# Designing a minibinder for a DUF2808 protein

The target is a DUF2808 domain-containing protein from Cyanobacteriota.

Target sequence: MRKTAFICFSTVMVGFSLDVLPSLAQSFFSVPPVKINIHNPQFIEGRKNRTTISVVIPENAGASLRKIVLDQLPNIDTWDWGTQPPRVYTGLYSLRGKGRDGLATAELINDENTLMLSLDPAIDPGEQVNVVMRGFNPDASVYQWRTGLVPDGENPVTYQGPILRLNIYKYPHR

Starting binder: MSKEELKAKLQEFFEKNPEDFDDDEDDLEDMVFGLLFYVQQGPVNKEEARESFGEDFDEIIDYVFELARENR

The two are predicted to dock like this:
Amino acid sequence: MRKTAFICFSTVMVGFSLDVLPSLAQSFFSVPPVKINIHNPQFIEGRKNRTTISVVIPENAGASLRKIVLDQLPNIDTWDWGTQPPRVYTGLYSLRGKGRDGLATAELINDENTLMLSLDPAIDPGEQVNVVMRGFNPDASVYQWRTGLVPDGENPVTYQGPILRLNIYKYPHR
Amino acid sequence: MSKEELKAKLQEFFEKNPEDFDDDEDDLEDMVFGLLFYVQQGPVNKEEARESFGEDFDEIIDYVFELARENR
Repeated sequence: MRKTAFICFSTVMVGFSLDVLPSLAQSFFSVPPVKINIHNPQFIEGRKNRTTISVVIPENAGASLRKIVLDQLPNIDTWDWGTQPPRVYTGLYSLRGKGRDGLATAELINDENTLMLSLDPAIDPGEQVNVVMRGFNPDASVYQWRTGLVPDGENPVTYQGPILRLNIYKYPHR
Repeated sequence: MSKEELKAKLQEFFEKNPEDFDDDEDDLEDMVFGLLFYVQQGPVNKEEARESFGEDFDEIIDYVFELARENR
């Protein structure tokens, strides 16, 4: 009574077909997170700062956010992002941290002019993530960064985001 | 309006908006009074201040700009 032959046939055919088709699967944002902001309420050069990078990941982004990359444009000084572990929370930007903590952590890697923030786990579409760093303001100038957002998954395609800008002012001594 | 009124407003705000693990009230107070100084000197506008501090500080920022006007 048993027709066992068709079960064996199906299993074998599926296995071999997948092995021969090389995957060029790329991970990318179908709708990129275009709302990227930087906030720093400390305006005075040399002072301790509390700098937050905020990214709004649209509900239809098609991928989770894995990494945030900031490449500083040439300037008289280099931004000090500090060495403390970043704080990560989701929700609207708030200096009193009204959002949800504990959803993710961030690893901070800083190499002179490049900041890389690796999120673990990656932040899902529909969230706003805020990454808080505590460092020191540089010498007074206008600071700018090219942004890159790296989606989660294999062979990620980095989204090149907007230029971010912060103004740092001299302490006036007269 | 006065610096003492601004400080009282900040303390009221902190009491209404407690933090879990961030003992940062002195740092934020310094940043707000630093802003007051720069508003009096002219380089920082209200839109820049609101973006930097976030919208839950909007009332505080309004007080800073009002206080700066009163020192004319």

All structures and binding outcomes here are computed predictions, not laboratory measurements.

## The acidic loop and the third helix

Is predicted binding preserved, improved, or reduced by E19D+E48D? Binder E19 forms a salt bridge with target R96, while binder E48 touches target F43 and hydrogen-bonds to target Y169.

Predicted binding is about preserved. The shorter aspartates give up most of these contacts, which therefore seem dispensable. The starting binder remains the reference, the best design so far and the one that receives each new set of substitutions.

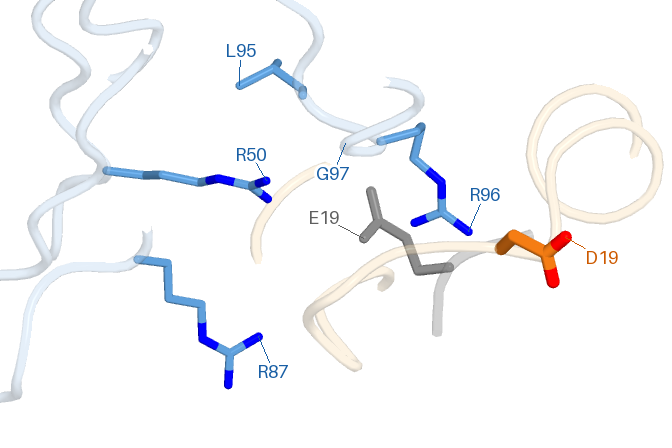
E19D near target L95, R96 and G97, with the old side chain gray, the new one orange and target residues blue. In every panel, a dashed line is a polar contact in that particular model; the text goes by what most predictions agree on, which may be fewer bonds.

Is F37L+Q41E+S52A likely to make the binder stickier? Binder F37 rests on target P172, which Q41 only grazes. Binder S52 touches target F43 and makes a backbone hydrogen bond with target Y93.

No, likely far less sticky. The complex cannot be modelled reliably, so contacts offer no explanation.

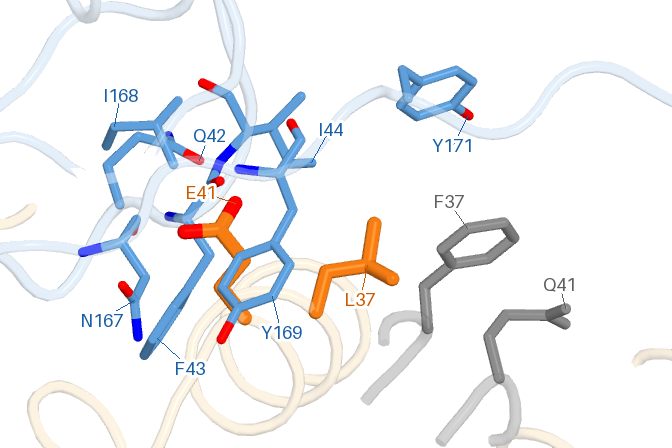
F37L+Q41E laid onto the reference's pose, near target F43, I44, Y169 and Y171.

Is D20E+P43K+S52A likely to hurt the interaction? Binder D20 has no stable partner, P43 lies against target Y169, and S52 meets target F43 and Y93.

Yes, it likely hurts it badly. The binder shifts, K43 and A52 sit clear of the target, and binder F13 and F14 leave target R96. No single substitution can be blamed.

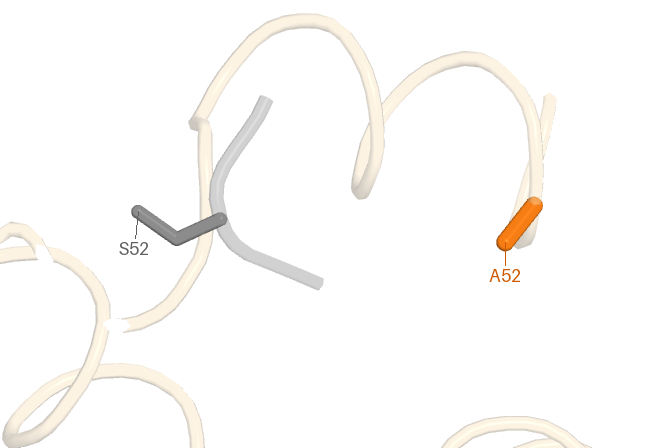
S52A, with the old binder laid onto the new pose and no target residue close enough to draw.

Does P18E+D56P preserve, improve, or reduce predicted binding? Binder P18 brushes target R96, and D56 hydrogen-bonds to target S94.

It reduces predicted binding sharply. E18 finds no partner, and P56 cannot supply aspartate's hydrogen bond. Moving prolines may also reshape both binder loops.

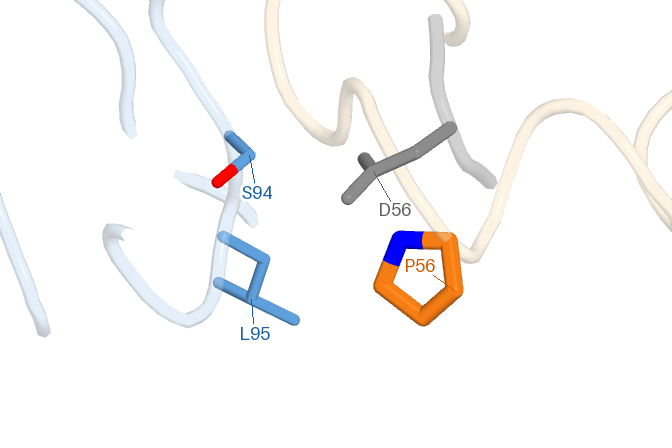
D56P beside target S94 and L95.

Should L35F+E48K+S52Y make the binder stickier? All three original residues touch target F43, with E48 also bonding to target Y169 and S52 to target Y93.

No, likely much less sticky, with no dependable structure. The larger rings may crowd the space around target F43, and lysine adds positive charge against an already basic partner.

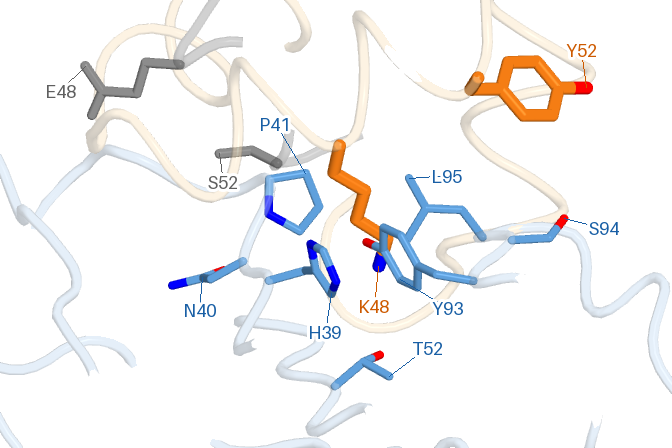
S52Y and E48K laid onto the reference's pose, near target H39, P41 and Y93.

Would F14L+D24N+F57Y be expected to hurt the interaction? Binder F14 leans on target R96, D24 pairs with target R50, and F57 covers target L95.

Yes, it likely hurts it. L14 and Y57 stay in contact, but neutral N24 loses the salt bridge, and binder D22, E25 and D27 lose bridges to target R134, R96 and K48, respectively. Weaker charge pairing is a plausible cause.

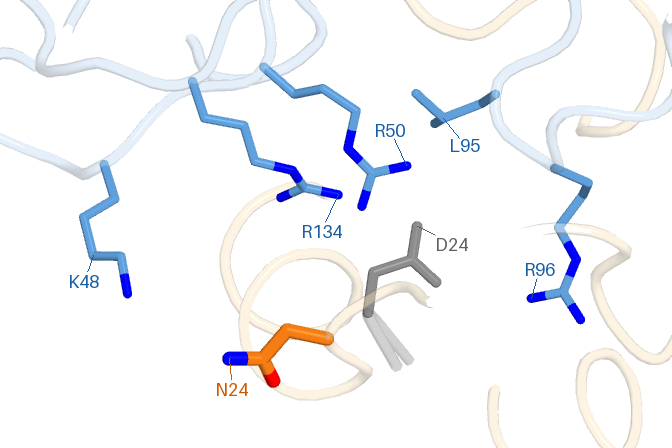
D24N near target K48, R50 and R134.

Is modelled binding preserved, improved, or reduced following E48F+D56L? Binder E48 and D56 hydrogen-bond to target Y169 and S94, respectively.

It is predicted to be greatly reduced, and no trustworthy pose emerges. Position 48 earlier lost its contacts harmlessly, so suspicion falls on the ring's bulk, the loss of D56, or the removal of negative charge.

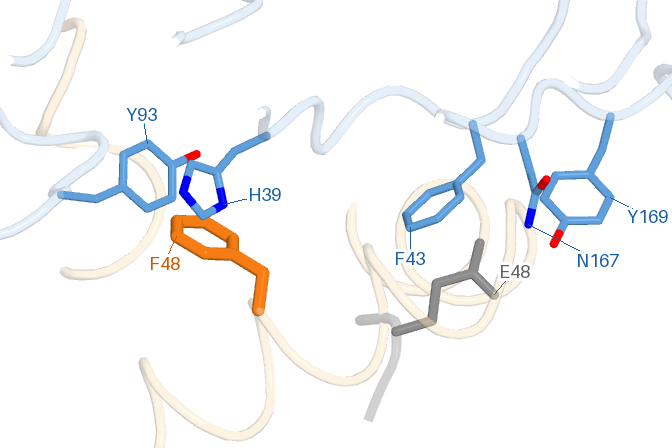
E48F laid onto the reference's pose, near target F43, Y93 and Y169.

## Around target R50, L95 and R96

Is D23V+F57Q likely to make the binder stickier? Binder D23, in the acidic loop, has no lasting contact, while F57 sits against target L95.

Yes, likely stickier, and this design becomes the reference. V23 meets target R50, and Q57 only skims target R96. Binder F13 and F14 leave R96, but binder F21 reaches target L95 and binder D20 bonds backbone to backbone with target G97. The pair may let the loop settle more closely.

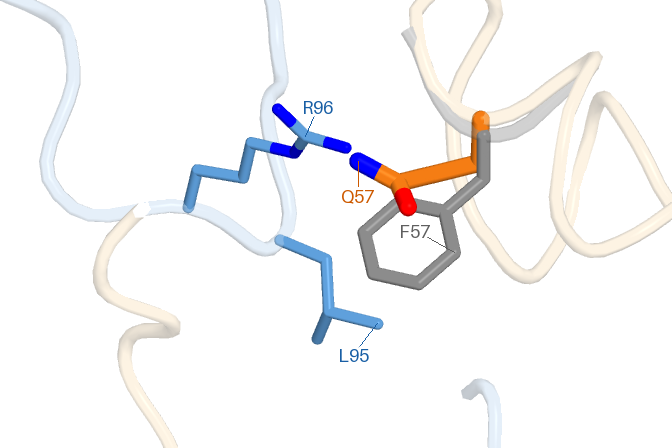
F57Q near target L95 and R96.

Is D27E+M31Q+Q41E expected to harm the interaction? In the binder's second helix, D27 pairs with target K48, M31 nestles against target P41 and Q42, and Q41 is free.

Yes, it likely harms it greatly. E27 switches to target R134, Q31 keeps only target P41, and E41 pairs with target R174. The loop loses backbone bonds to target G97 and R50, which the new salt bridges apparently cannot replace.

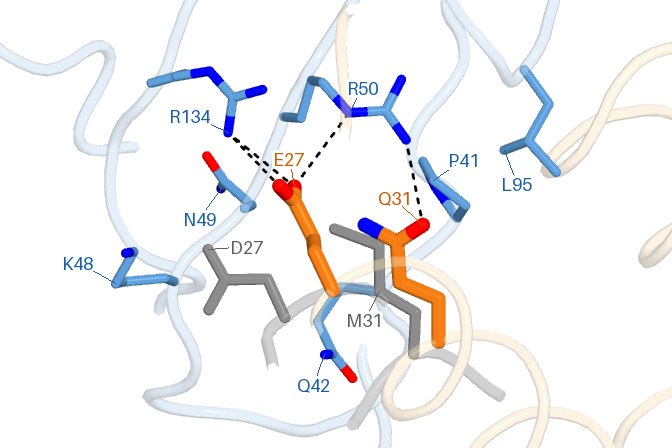
M31Q and D27E near target P41, Q42, K48 and R134.

Will E19M+F21L preserve, improve, or reduce predicted binding? Binder E19 bridges to target R96, and F21 lies against target L95 and R96.

Predicted binding improves, making this the reference. M19 hardly reaches R96, while L21 keeps both partners. Binder D56 now pairs with target R96, and binder D20 with target K98. Leucine may fit better, or removing E19 may free the arginine; this design cannot separate the two.

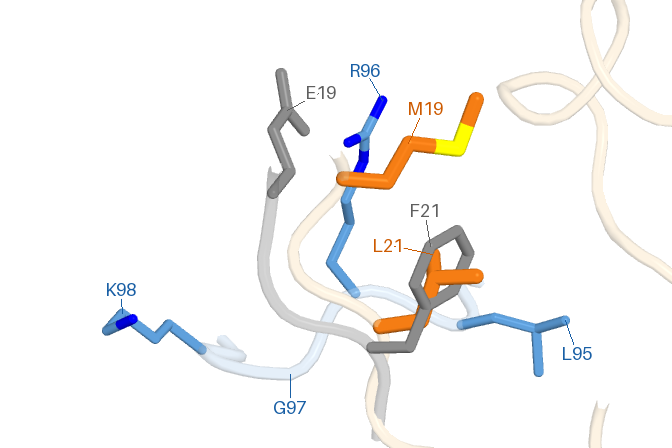
F21L and E19M near target L95, R96 and K98.

Is the binder likely to be stickier with D24L+D27G? Binder D24 now only brushes target K48, whereas D27 forms a salt bridge with it.

No, likely far less sticky. Neither new residue holds the target, and binder L21 and D22 lose contacts with target L95 and R50, respectively. Lost charge may matter, and flexible glycine may loosen the start of the helix.

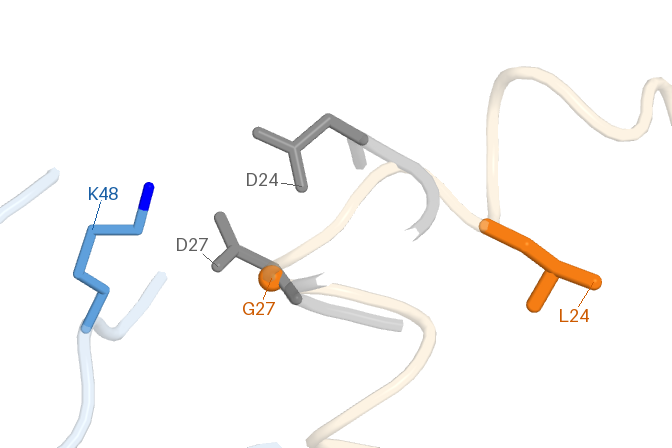
D27G and D24L beside target K48.

Might E51P+F53W hurt the predicted interaction? In the binder's third helix, E51 makes a backbone hydrogen bond with target H39, and F53 sits against target P41 and L95.

Yes, it likely hurts it severely. Those contacts survive, and W53 even adds a hydrogen bond to P41's backbone, so the local contacts do not explain the drop. Proline may strain the helix, or tryptophan may be too large.

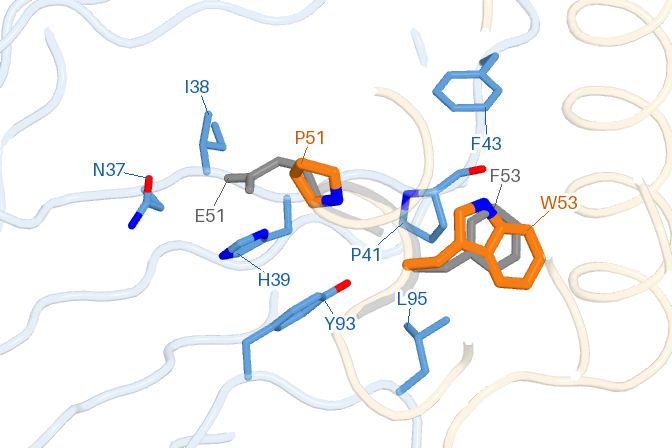
F53W and E51P near target H39, P41 and L95.

Is predicted binding preserved, improved, or reduced by D30K+F53Y? Binder D30 pairs with target R47, and F53 contacts target P41 and L95.

It is predicted to fall steeply, leaving no credible pose. Lysine would put like charges together, and tyrosine would bring a hydroxyl into a nonpolar spot. Either could be responsible.

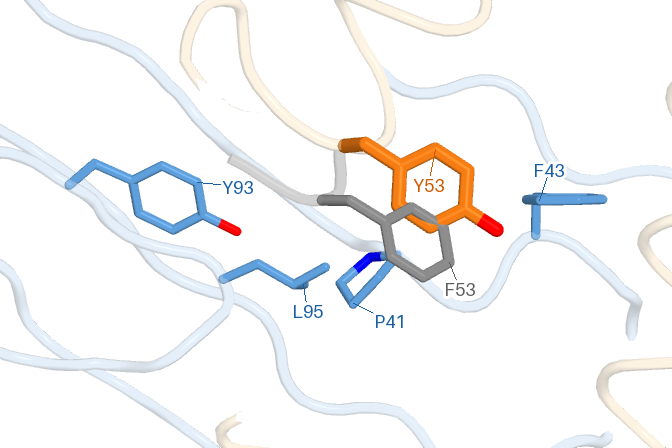
F53Y laid onto the reference's pose, near target P41, F43, Y93 and L95.

Would L21S+G34F likely make the binder stickier? Binder L21 rests against target L95 and R96, while G34 just reaches target F43 and I44.

No, likely much less sticky. F34 spreads across target F43, I44, R47, Y171 and P172, but small, polar S21 nearly lets go, and binder D22 loses its backbone bond to target R50. The added ring apparently cannot offset a loosened loop, and may itself wedge the partners apart.

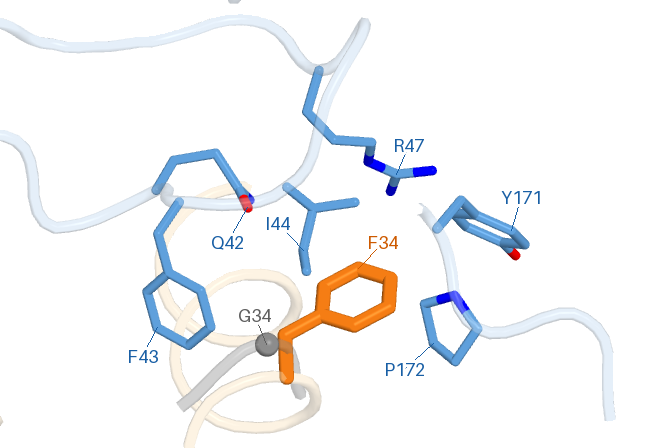
G34F among target F43, I44, R47, Y171 and P172.

Is D22S+V23A likely to damage the interaction? Binder D22 forms salt bridges with target R50, R87 and R134, and its backbone bonds with target R50, R134 and L95. Binder V23 now makes only glancing contact.

Yes, it likely damages it heavily. S22 retains just a hydrogen bond to R50, and A23 touches nothing steadily. Losing the carboxylate among the arginines is the likelier cause.

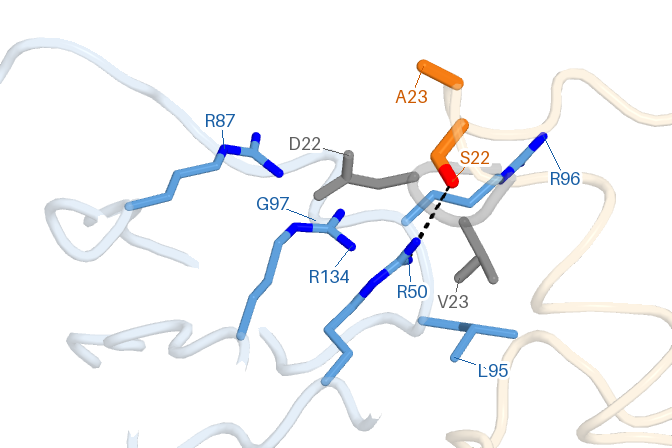
D22S+V23A near target R50, R87, L95 and R134.

## The aromatic patch and the basic surface

Does F37L+P43K+S52A preserve, improve, or reduce modelled binding? Binder F37 touches target P172, P43 touches target Y169, and S52 meets target F43 and Y93.

Predicted binding improves, and this design becomes the reference. K43 and A52 keep the old contacts, binder L37 and F33 move onto target Y171, and binder Y38 gains target F43. The aromatic patch may be better covered. Each substitution appeared earlier in a design that fared badly, so its companions or the remodelled loop probably matter.

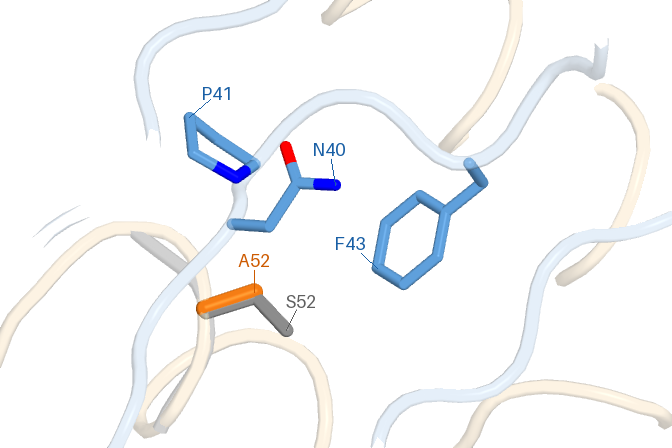
S52A near target N40, P41 and F43.

Is D27S+L35T likely to make the binder stickier? Binder D27 bridges to target K48, and L35 lies against target F43.

No, likely about unchanged, so the reference stays. T35 still touches F43. S27 loses the salt bridge, but binder D24 takes it over, a backup that was unavailable in D24L+D27G and may explain the difference.

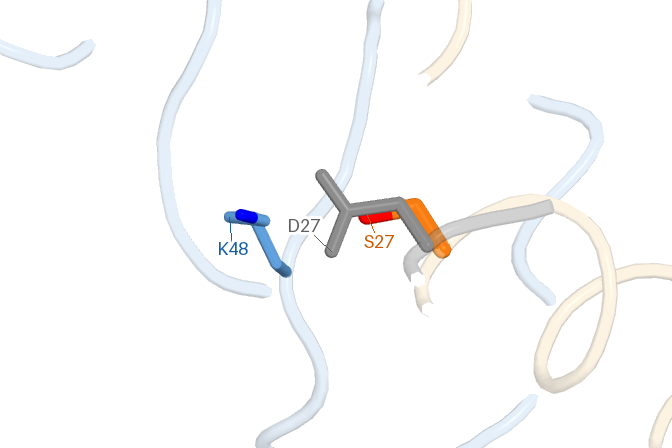
D27S beside target K48.

Is D22F+Y38W expected to hurt the interaction? Binder D22 sits among target R50, R87 and R134. Binder Y38 contacts target F43, I44 and Y169 and hydrogen-bonds to the backbone of target K170.

Yes, it likely hurts it badly. F22 merely leans on R87, and W38 keeps its packing but loses the hydrogen bond. As with D22S+V23A, the missing carboxylate is the leading suspect, though tryptophan may contribute.

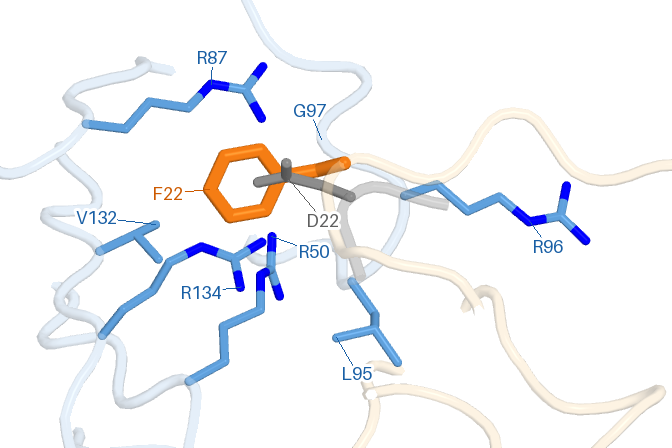
D22F near target R50, R87 and R134.

## What this target wants

The best design carries E19M+F21L+D23V+F37L+P43K+S52A+F57Q. Its interface is modelled with confidence, and its predicted binding is far better than the starting binder's.

Its sequence: MSKEELKAKLQEFFEKNPMDLDVDEDDLEDMVFGLLLYVQQGKVNKEEAREAFGEDQDEIIDYVFELARENR

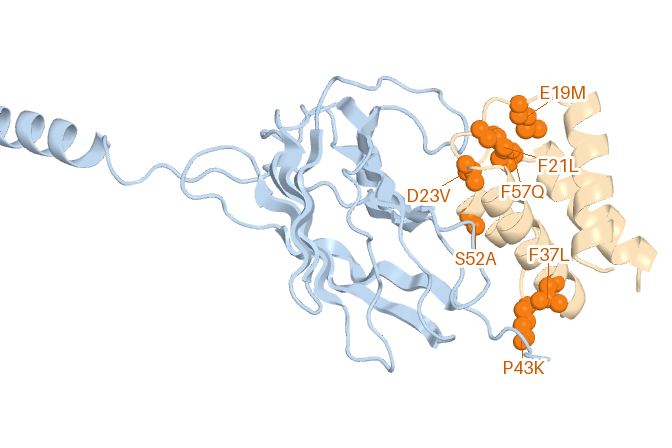
The whole final complex, with the target pale blue, the binder pale orange and side chains that differ from the start as orange spheres.

The predictions favor acidic side chains facing the target's basic surface, above all binder D22 among target R50, R87 and R134. Binder D30 serves target R47, binder D56 serves target S94, R96 and K98, and an aspartate at binder position 24 or 27 serves target K48.

They also favor well-fitted hydrophobic and aromatic side chains: binder L21 and F53 at target L95, binder M31 at target P41, and binder F33, L37, Y38 and V44 across target F43, I44, Y169 and Y171. Near target F43, binder position 35 accepts leucine or threonine, and position 52 serine or alanine.

Designs fare worse when they strip paired acids without a backup, reverse the charge at position 30, add prolines at 51 or 56, or put larger rings at 34, 35, 38, 48, 52 or 53. Because substitutions always came in groups, these lessons are inferences. Extra contacts alone do not raise predicted binding, especially when the loop around binder D22 loses its hold.